# Fitting a nanobody to an ABM domain-containing protein

The target is an ABM domain-containing protein from Alphaproteobacteria.

Target sequence: MTTGSKAEVHVVAVLKARPGKGAALLEALEAIIPAVRREDGCIRYELTVDRADADRAVMLEVWRDEAALGRHETAAPFVSLAACFDELLAEPVALLKLQHRM

Starting nanobody, numbered sequentially along the chain: EVQLVESGGGLVQPGGSLTLSCAASGSVSSIILRAWYRQAPGKKRELVAGINDADDTFYMDSVKGRFTISRDNAKNSVYLQMNSLRAEDTAVYYCAAITSRRPSKLYWGQGTLVTVSS

Structure prediction before any mutation:
């Protein structure tokens, strides 16, 4: 029996904006969401914001497998976003790649 | 730790062609994607085309069928062949490199100007 969910990669990506750049970061993230959701192997791609810190955005992602995640990271939507990171981010993206348990 | 140098820009008539080149030096083995961006006067910089280390390519809609990105690993270079140029392609073109899957920044060249004018 094959269960596709065990190959799935869950991702939490934390993006901390530079002071004064929180709104611009959210706008840049929102701009790519529809295109990313159409990518082959994208199961979930959701933007959230820390209730206690408007400058801390968190992407909640689920990808069918590692290959789908890899293609996303060199696909046009993400590459367009990545061009803005030096201007917008206070620190490197903090990333957890997670295995679903229950 | 990656340096990028573009060349090949210039003045061209509508319908004409140009080839842009971008030579990379430094830590070139770390590059996982090479891309061209452009910025027209008064506009935001926009992604034009990209090529990754598996030779997967992508293009913005307005240039598909007219522009071709390619690379030559022996020369550590990426190229943009631009055909059927239009006035709206006038911009400064920038070469960019990505060296990690979730980068904090891209590496950029200094840009080369392309002017399409009748």
């Amino acid at each position: 029996m094959t269960t596709g969910s065990k190959a799935e990669v869950h991702v939490v990506a934390v993006l901390k904006a530079r002071p004064g750049k929180g709104a611009a970061l959210l706008e840049a993230l929102e701009a790519i969401i529809p295109a990313v959701r159409r990518e082959d192997g994208c199961i979930r791609y959701e933007l959230t914001v820390d209730r206690a810190d408007a400058d801390r955005a968190v992407m909640l992602e689920v990808w069918r497998d590692e290959a789908a995640l890899g293609r996303h990271e060199t696909a046009a939507p993400f590459v367009s976003l990545a061009a803005c990171f030096d201007e917008l981010l206070a620190e490197p993206v903090a990333l957890l790649k997670l295995q679903h348990r229950m | 730790e990656v340096q990028l140098v573009e060349s090949g820009g210039g003045l061209v008539q509508p319908g004409g062609s140009l080839t842009l080149s971008c030579a990379a030096s430094g830590s070139v083995s770390s590059i996982i994607l090479r891309a061209w961006y452009r910025q027209a006067p008064g506009k935001k910089r926009e992604l034009v085309a990209g090529i990754n280390d598996a030779d997967d390519t992508f293009y913005m809609d307005s240039v598909k069928g007219r522009f071709t990105i390619s690379r030559d690993n022996a020369k550590n270079s990426v190229y943009l062949q631009m055909n059927s140029l239009r006035a709206e392609d006038t911009a400064v073109y920038y070469c960019a490199a990505i060296t990690s899957r979730r980068p904090s920044k891209l590496y950029w060249g200094q840009g080369t100007l392309v002017t399409v004018s009748s």

All structures and binding effects here are computed predictions, not measurements.

## CDR3 and the target's E61 and E73

Would I regret ordering F58T+R101E+P103A, given that the binder's F58 rests on target A75, A76 and V79, R101 forms a salt bridge with target E73, and P103 touches target F78?

Probably: predicted binding gets far worse. No reliable pose emerges, so the cause is uncertain. Losing a ring and placing an acid near target E73 could both contribute.

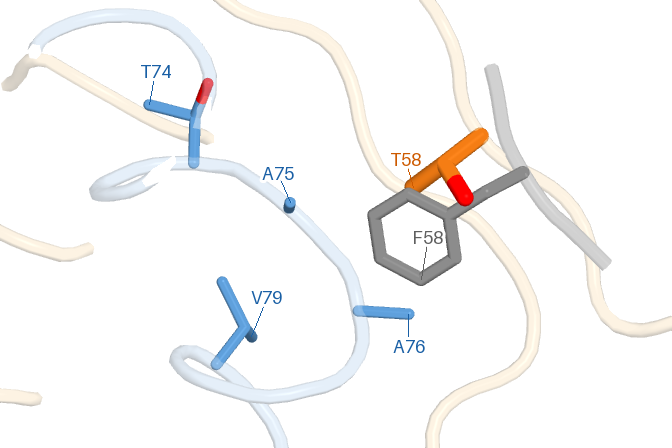
F58T near target T74, A75, A76 and V79, with the old side chain gray, the new one orange and the target's residues blue. These views use one predicted model apiece and draw its polar contacts as dashes; a bond that most other predictions lack is treated as absent in the text.

Does predicted binding rise after F58Q+R101I+R102H, which replaces the same F58 and R101 along with R102, a salt-bridge partner of target E61 and E73 that also touches F78 and L95?

No, it is predicted to fall sharply, and the binder cannot be placed with confidence. Removing the ring and both arginines may leave too little to hold it.

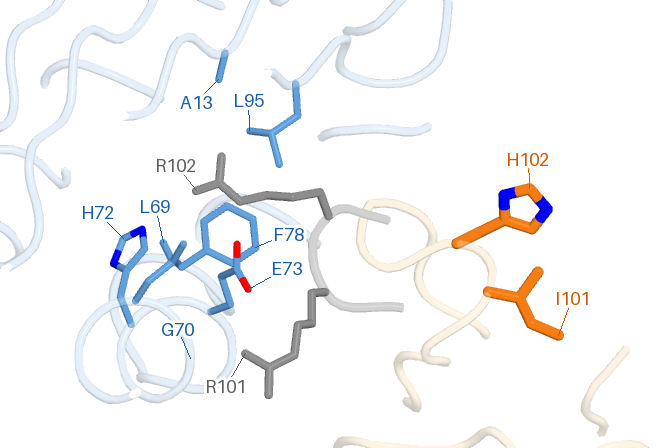
R102H+R101I laid onto the earlier pose, near target H72, E73, F78 and L95.

Is R101K+P103K better, worse or equivalent, with lysines replacing the arginine paired with target E73 and the proline against target F78?

It is a better binder in the prediction and becomes the best design so far. The binder's K103 takes over the salt bridge to target E73, while K101 and R102 are left without steady contacts. Position 103 may reach that acid more comfortably, or losing proline may free the loop.

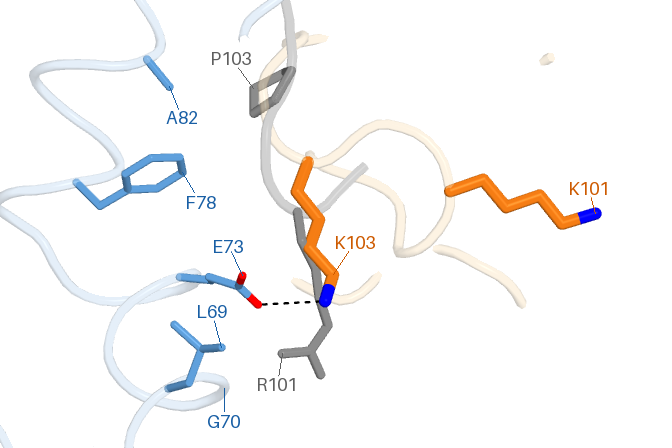
P103K+R101K with target L69, E73 and F78.

Is K101E+R102Y+K103Y an order I'd regret, when it trades two idle side chains and K103's new salt bridge to target E73?

No, modelled binding improves, and all three changes carry forward. The pose shifts. Binder Y102 lies against target V11, E61, L69, H72, E73, F78 and L95, hydrogen bonding to E61 and H72. Binder Y103 meets target A13, F78, F85, V93 and L95 and also hydrogen bonds to E61. Tyrosine plausibly suits this largely nonpolar patch because its ring covers greasy surface while its hydroxyl satisfies the acid. Binder E101 makes no lasting contact, though this step isolates none of the changes.

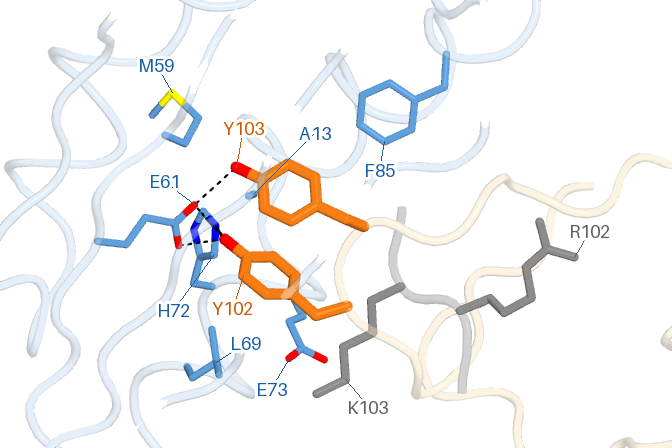
K103Y+R102Y near target A13, E61, H72 and F85, with the old binder laid onto the new pose.

Does computed binding go up with Y102I+Y103R, replacing both tyrosines that reach target E61, F78 and L95?

No, it is computed to fall. In a shifted pose, binder I102 has no steady partner, R103 pairs with target E73, and binder I98 leaves target V79. A salt bridge seems a poor exchange for two well-seated rings.

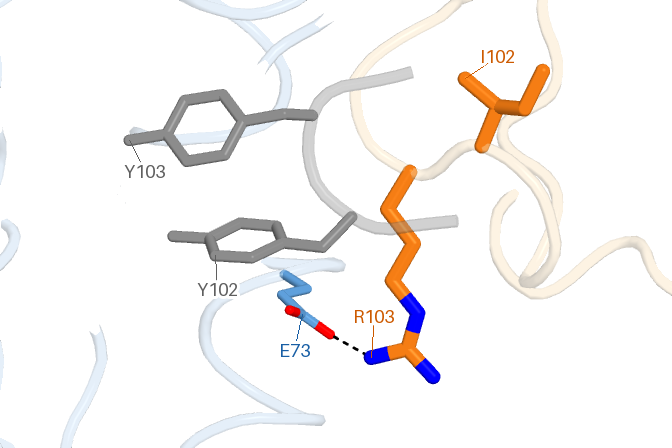
Y103R+Y102I with target E73, the old binder overlaid on the new pose.

## Around the target's T74, F78 and V79

How does N52Y+Y102W+L106Q compare, given that N52 hydrogen bonds to target T74, Y102 to target E61 and H72, and L106 covers target A82 and A83?

It is predicted to be a much worse binder, with no dependable pose. The larger rings may crowd their sites, and glutamine may suit the alanines poorly, but these effects cannot be separated.

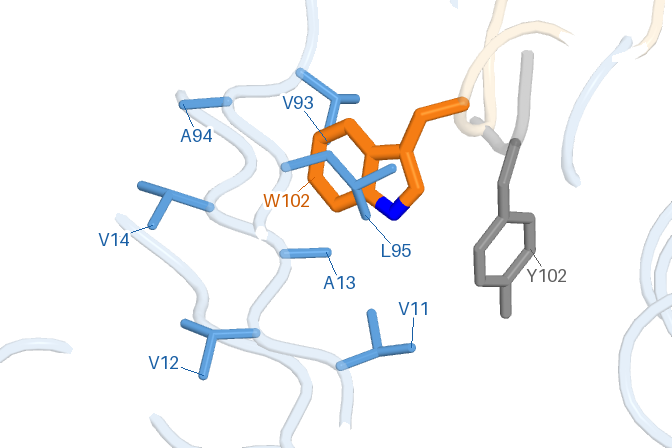
Y102W laid onto the earlier pose, near target V11, A13, V93 and L95.

Would I be sorry to order I98Y, which enlarges the side chain resting on target V79?

Probably, since expected binding gets far worse. Binder Y98 touches target F78 instead. This suggests that a compact aliphatic group fits beside V79 better than a long ring with a polar tip.

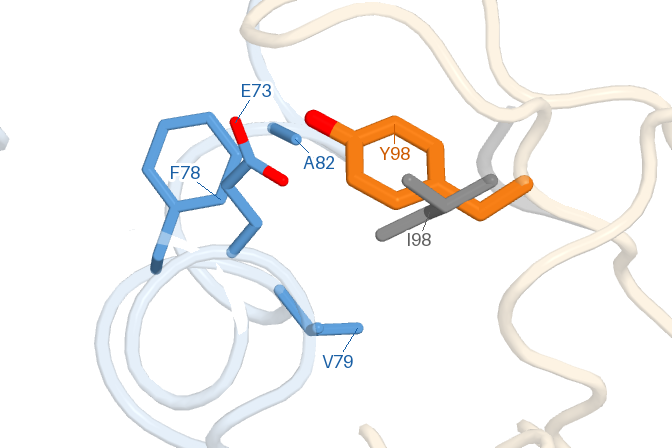
I98Y with target E73, F78, V79 and A82.

Does predicted binding rise after I98L+Y102R, which alters the contact with target V79 and the ring bonded to target E61 and H72?

No, the prediction is that it falls. The pose shifts, binder L98 only grazes target E73, F78 and V79, and R102 just brushes target P92. Binder Y103 gains target E73 but loses A13, F85 and its bond to E61. The two tyrosines may help seat each other.

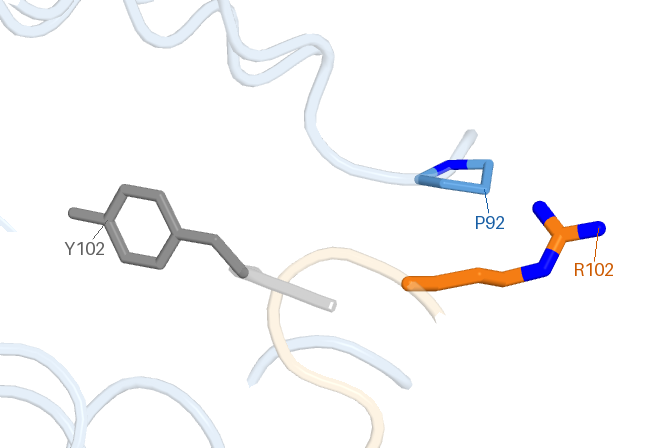
Y102R with target P92, the old binder laid onto the new pose.

Is L33V better, worse or equivalent, shortening the leucine that lies on target T74 and V79?

It is a far worse binder as modelled. V33 keeps both partners, yet binder Y102 loses target V11 and E61, hydrogen bond included. Leucine may help position CDR3, though the local contacts do not explain so large a drop.

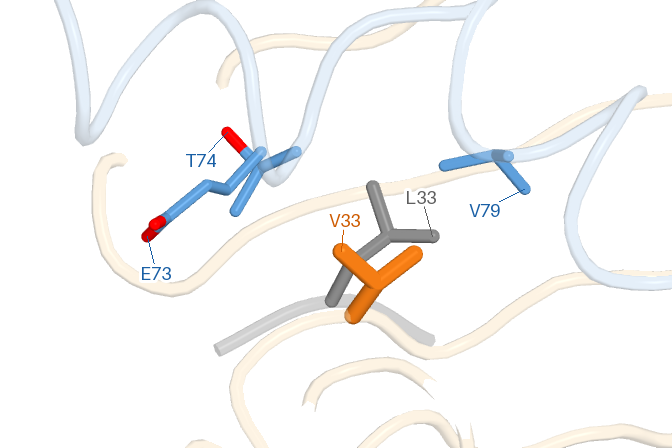
L33V with target E73, T74 and V79.

Would I regret F58H+Y102R, which replaces the ring on target A76 and V79 and the tyrosine reaching target E61 and H72?

Probably: computed binding is much weaker, and no trustworthy pose is found. Both changes put more polar groups where rings covered nonpolar surface, which may explain the loss.

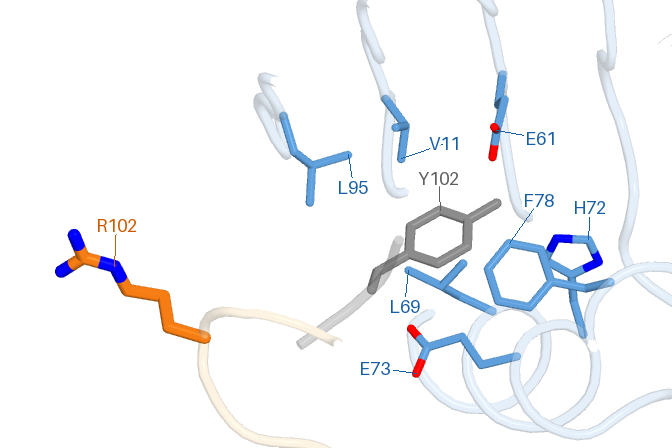
Y102R laid onto the earlier pose, among target V11, E61, H72 and F78.

## The CDR3 loop and its CDR1 and CDR2 neighbours

Does modelled binding rise after S104G, when the binder's serine only skims target F85?

Yes, it is predicted to rise, and G104 joins the best design so far. Glycine skims the same residue, so contacts do not explain the gain. Its backbone freedom might ease the turn next to the tyrosines.

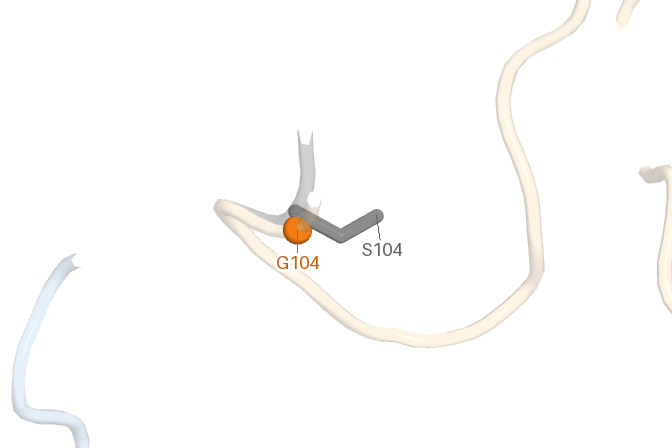
S104G, with no target residue close enough to be drawn.

Where does N52L+Y102L stand, with leucines replacing the side chains that hydrogen bond to target T74, E61 and H72?

It is expected to bind far worse, and its placement is uncertain. Leucine's side chain cannot make those bonds, so hydrophobic bulk alone is probably insufficient at one or both positions.

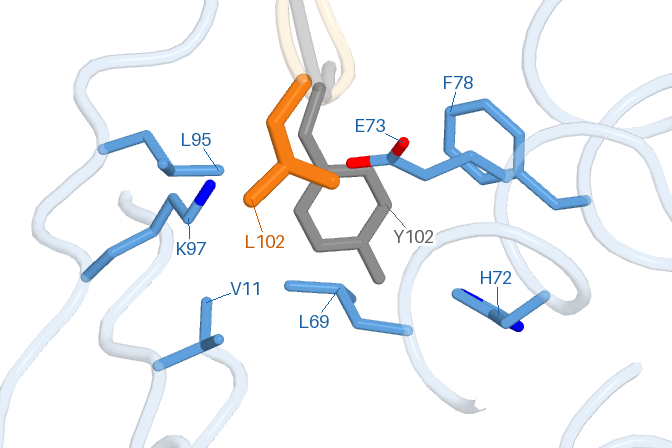
Y102L with target V11, L69, H72, F78 and L95.

Is V28T something I'd regret ordering, at a CDR1 position with no lasting hold on the target?

Not really: predicted binding is about the same, and the best design so far keeps V28. Threonine finds no steady partner either, and a similarly sized group away from the interface probably matters little.

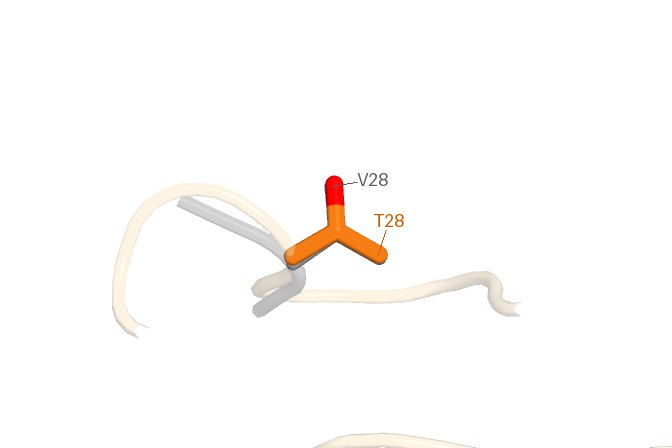
V28T, with no target residue near enough to show.

Does expected binding increase with L33P+Y102I+Y103I, replacing the leucine on target T74 and V79 and both tyrosines around target F78 and L95?

No, it drops steeply in the prediction, leaving no convincing pose. Isoleucines lack the reach and hydroxyls to engage target E61, and proline may distort CDR1. Any of these could be responsible.

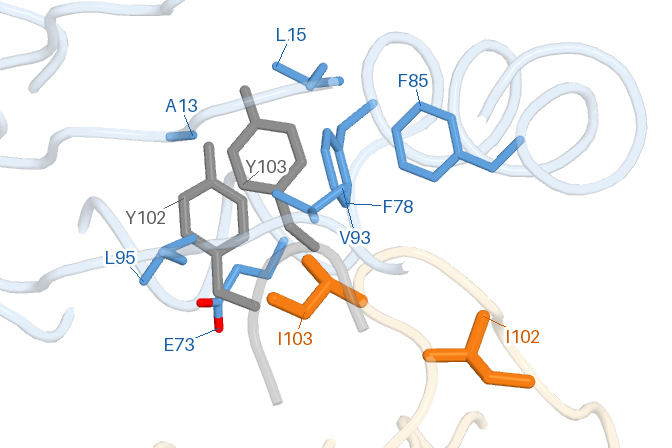
Y103I+Y102I with target A13, F78, F85, V93 and L95.

## The binder's aromatic side chains and their surroundings

Is F58W+I98F better, worse or equivalent, when F58 sits on target A76 and V79 and I98 also meets V79?

It is a much worse binder by prediction. Binder W58 keeps only target A76, F98 touches target V79 and A82, and the binder's L47 loses target S80. The extra bulk may prevent a close fit along this helix.

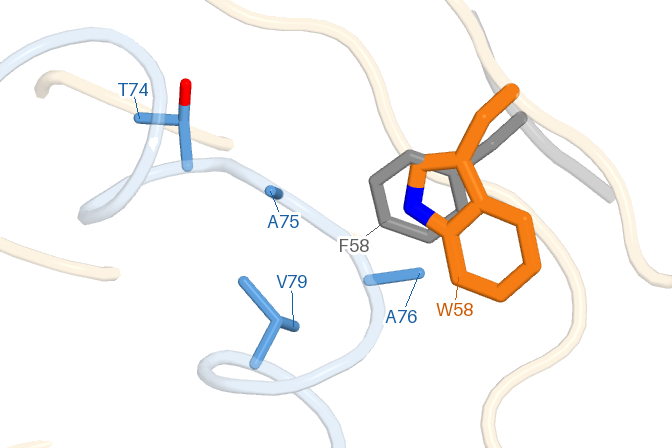
F58W with target T74, A75, A76 and V79.

Would I regret ordering Y102F+G104I, which removes the hydroxyl bonded to target E61 and H72 and enlarges the glycine grazing target F85?

Probably, as modelled binding gets far worse. The pose shifts: binder F102 makes a backbone hydrogen bond with target L95, while I104 makes one with target V93 and rests on F78, V93 and L95. Binder Y103 loses target A13, F78 and its E61 bond, moving to P92 and A94. Isoleucine appears to displace that tyrosine, though the missing hydroxyl may matter too.

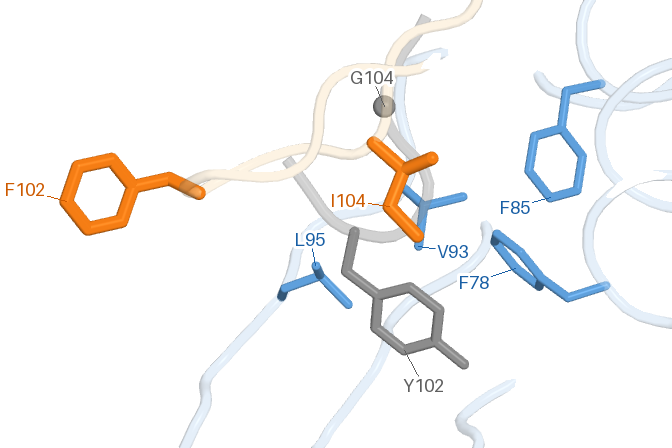
Y102F+G104I near target F78, F85, V93 and L95, with the old binder laid onto the new pose.

Does predicted binding rise after L33N+F58W, where L33 touches target T74, F58 touches target A76, and both meet V79?

No, it is predicted to fall. The binder docks differently, with N33 hydrogen bonding to target E73, and W58 lying on target A67, G70 and R71 and bonding to T74. These new contacts apparently fail to repay the lost packing around V79.

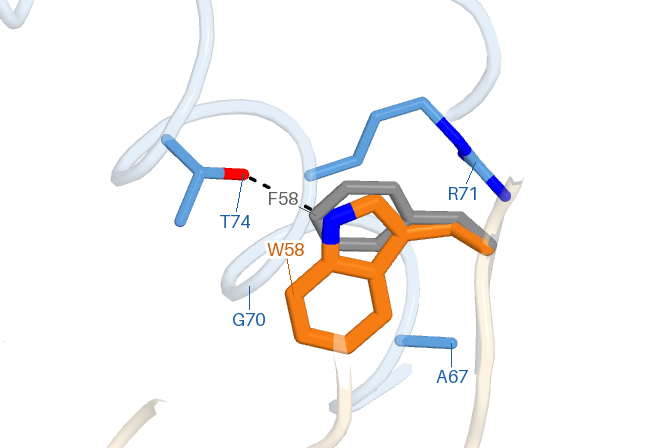
F58W near target A67, G70, R71 and T74, with the old binder overlaid on the new pose.

How does I32E+Y102R+L106W compare, given that I32 touches target T74, Y102 reaches target E61 and H72, and L106 covers target A82 and A83?

It is computed to be a far worse binder, without a credible pose. Two new charges and a bulky ring could each disturb the packing, so no single change can be blamed.

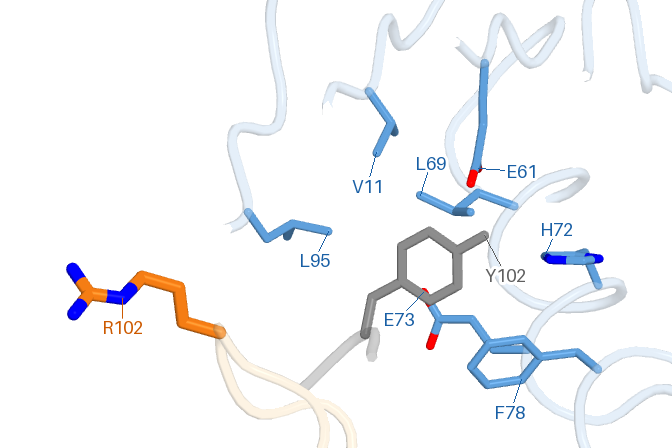
Y102R laid onto the earlier pose, beside target E61, L69, H72 and L95.

## The interface as a whole

The best design overall is the starting nanobody with R101E+R102Y+P103Y+S104G. It is predicted to bind far better than the start, with a confidently modelled interface.

Final sequence: EVQLVESGGGLVQPGGSLTLSCAASGSVSSIILRAWYRQAPGKKRELVAGINDADDTFYMDSVKGRFTISRDNAKNSVYLQMNSLRAEDTAVYYCAAITSEYYGKLYWGQGTLVTVSS

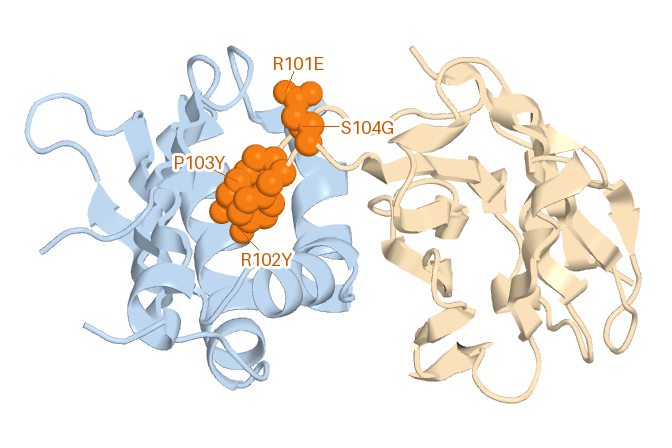
The whole final complex, with the target pale blue, the binder pale orange and the side chains that differ from the start as orange spheres.

What does this target want from a binder? The predictions favor tyrosines at binder positions 102 and 103, with their rings on the nonpolar surface around target F78 and L95 and their hydroxyls able to reach E61. They prefer glycine to serine at the neighbouring 104. Binder positions 28 and 101 make no steady contact, and E101 may simply be a passenger.

Along the target's T74 to A83 stretch, the favored design keeps its original side chains. Binder L33, L47, F58 and I98 surround target V79 with hydrophobic groups, while binder Y37 hydrogen bonds to its backbone. Binder I32 and the polar N52 hold target T74, and binder L106 and W108 cover target A83.

The clearest things to avoid are valine at binder position 33 and tyrosine at 98, each of which alone causes a large predicted loss. Every step that replaces binder Y102 or F58 also fares worse in the predictions, although always alongside other changes. Overall, the predictions favor closely fitting hydrophobic groups and well-placed hydroxyls over extra bulk or a salt bridge to target E73.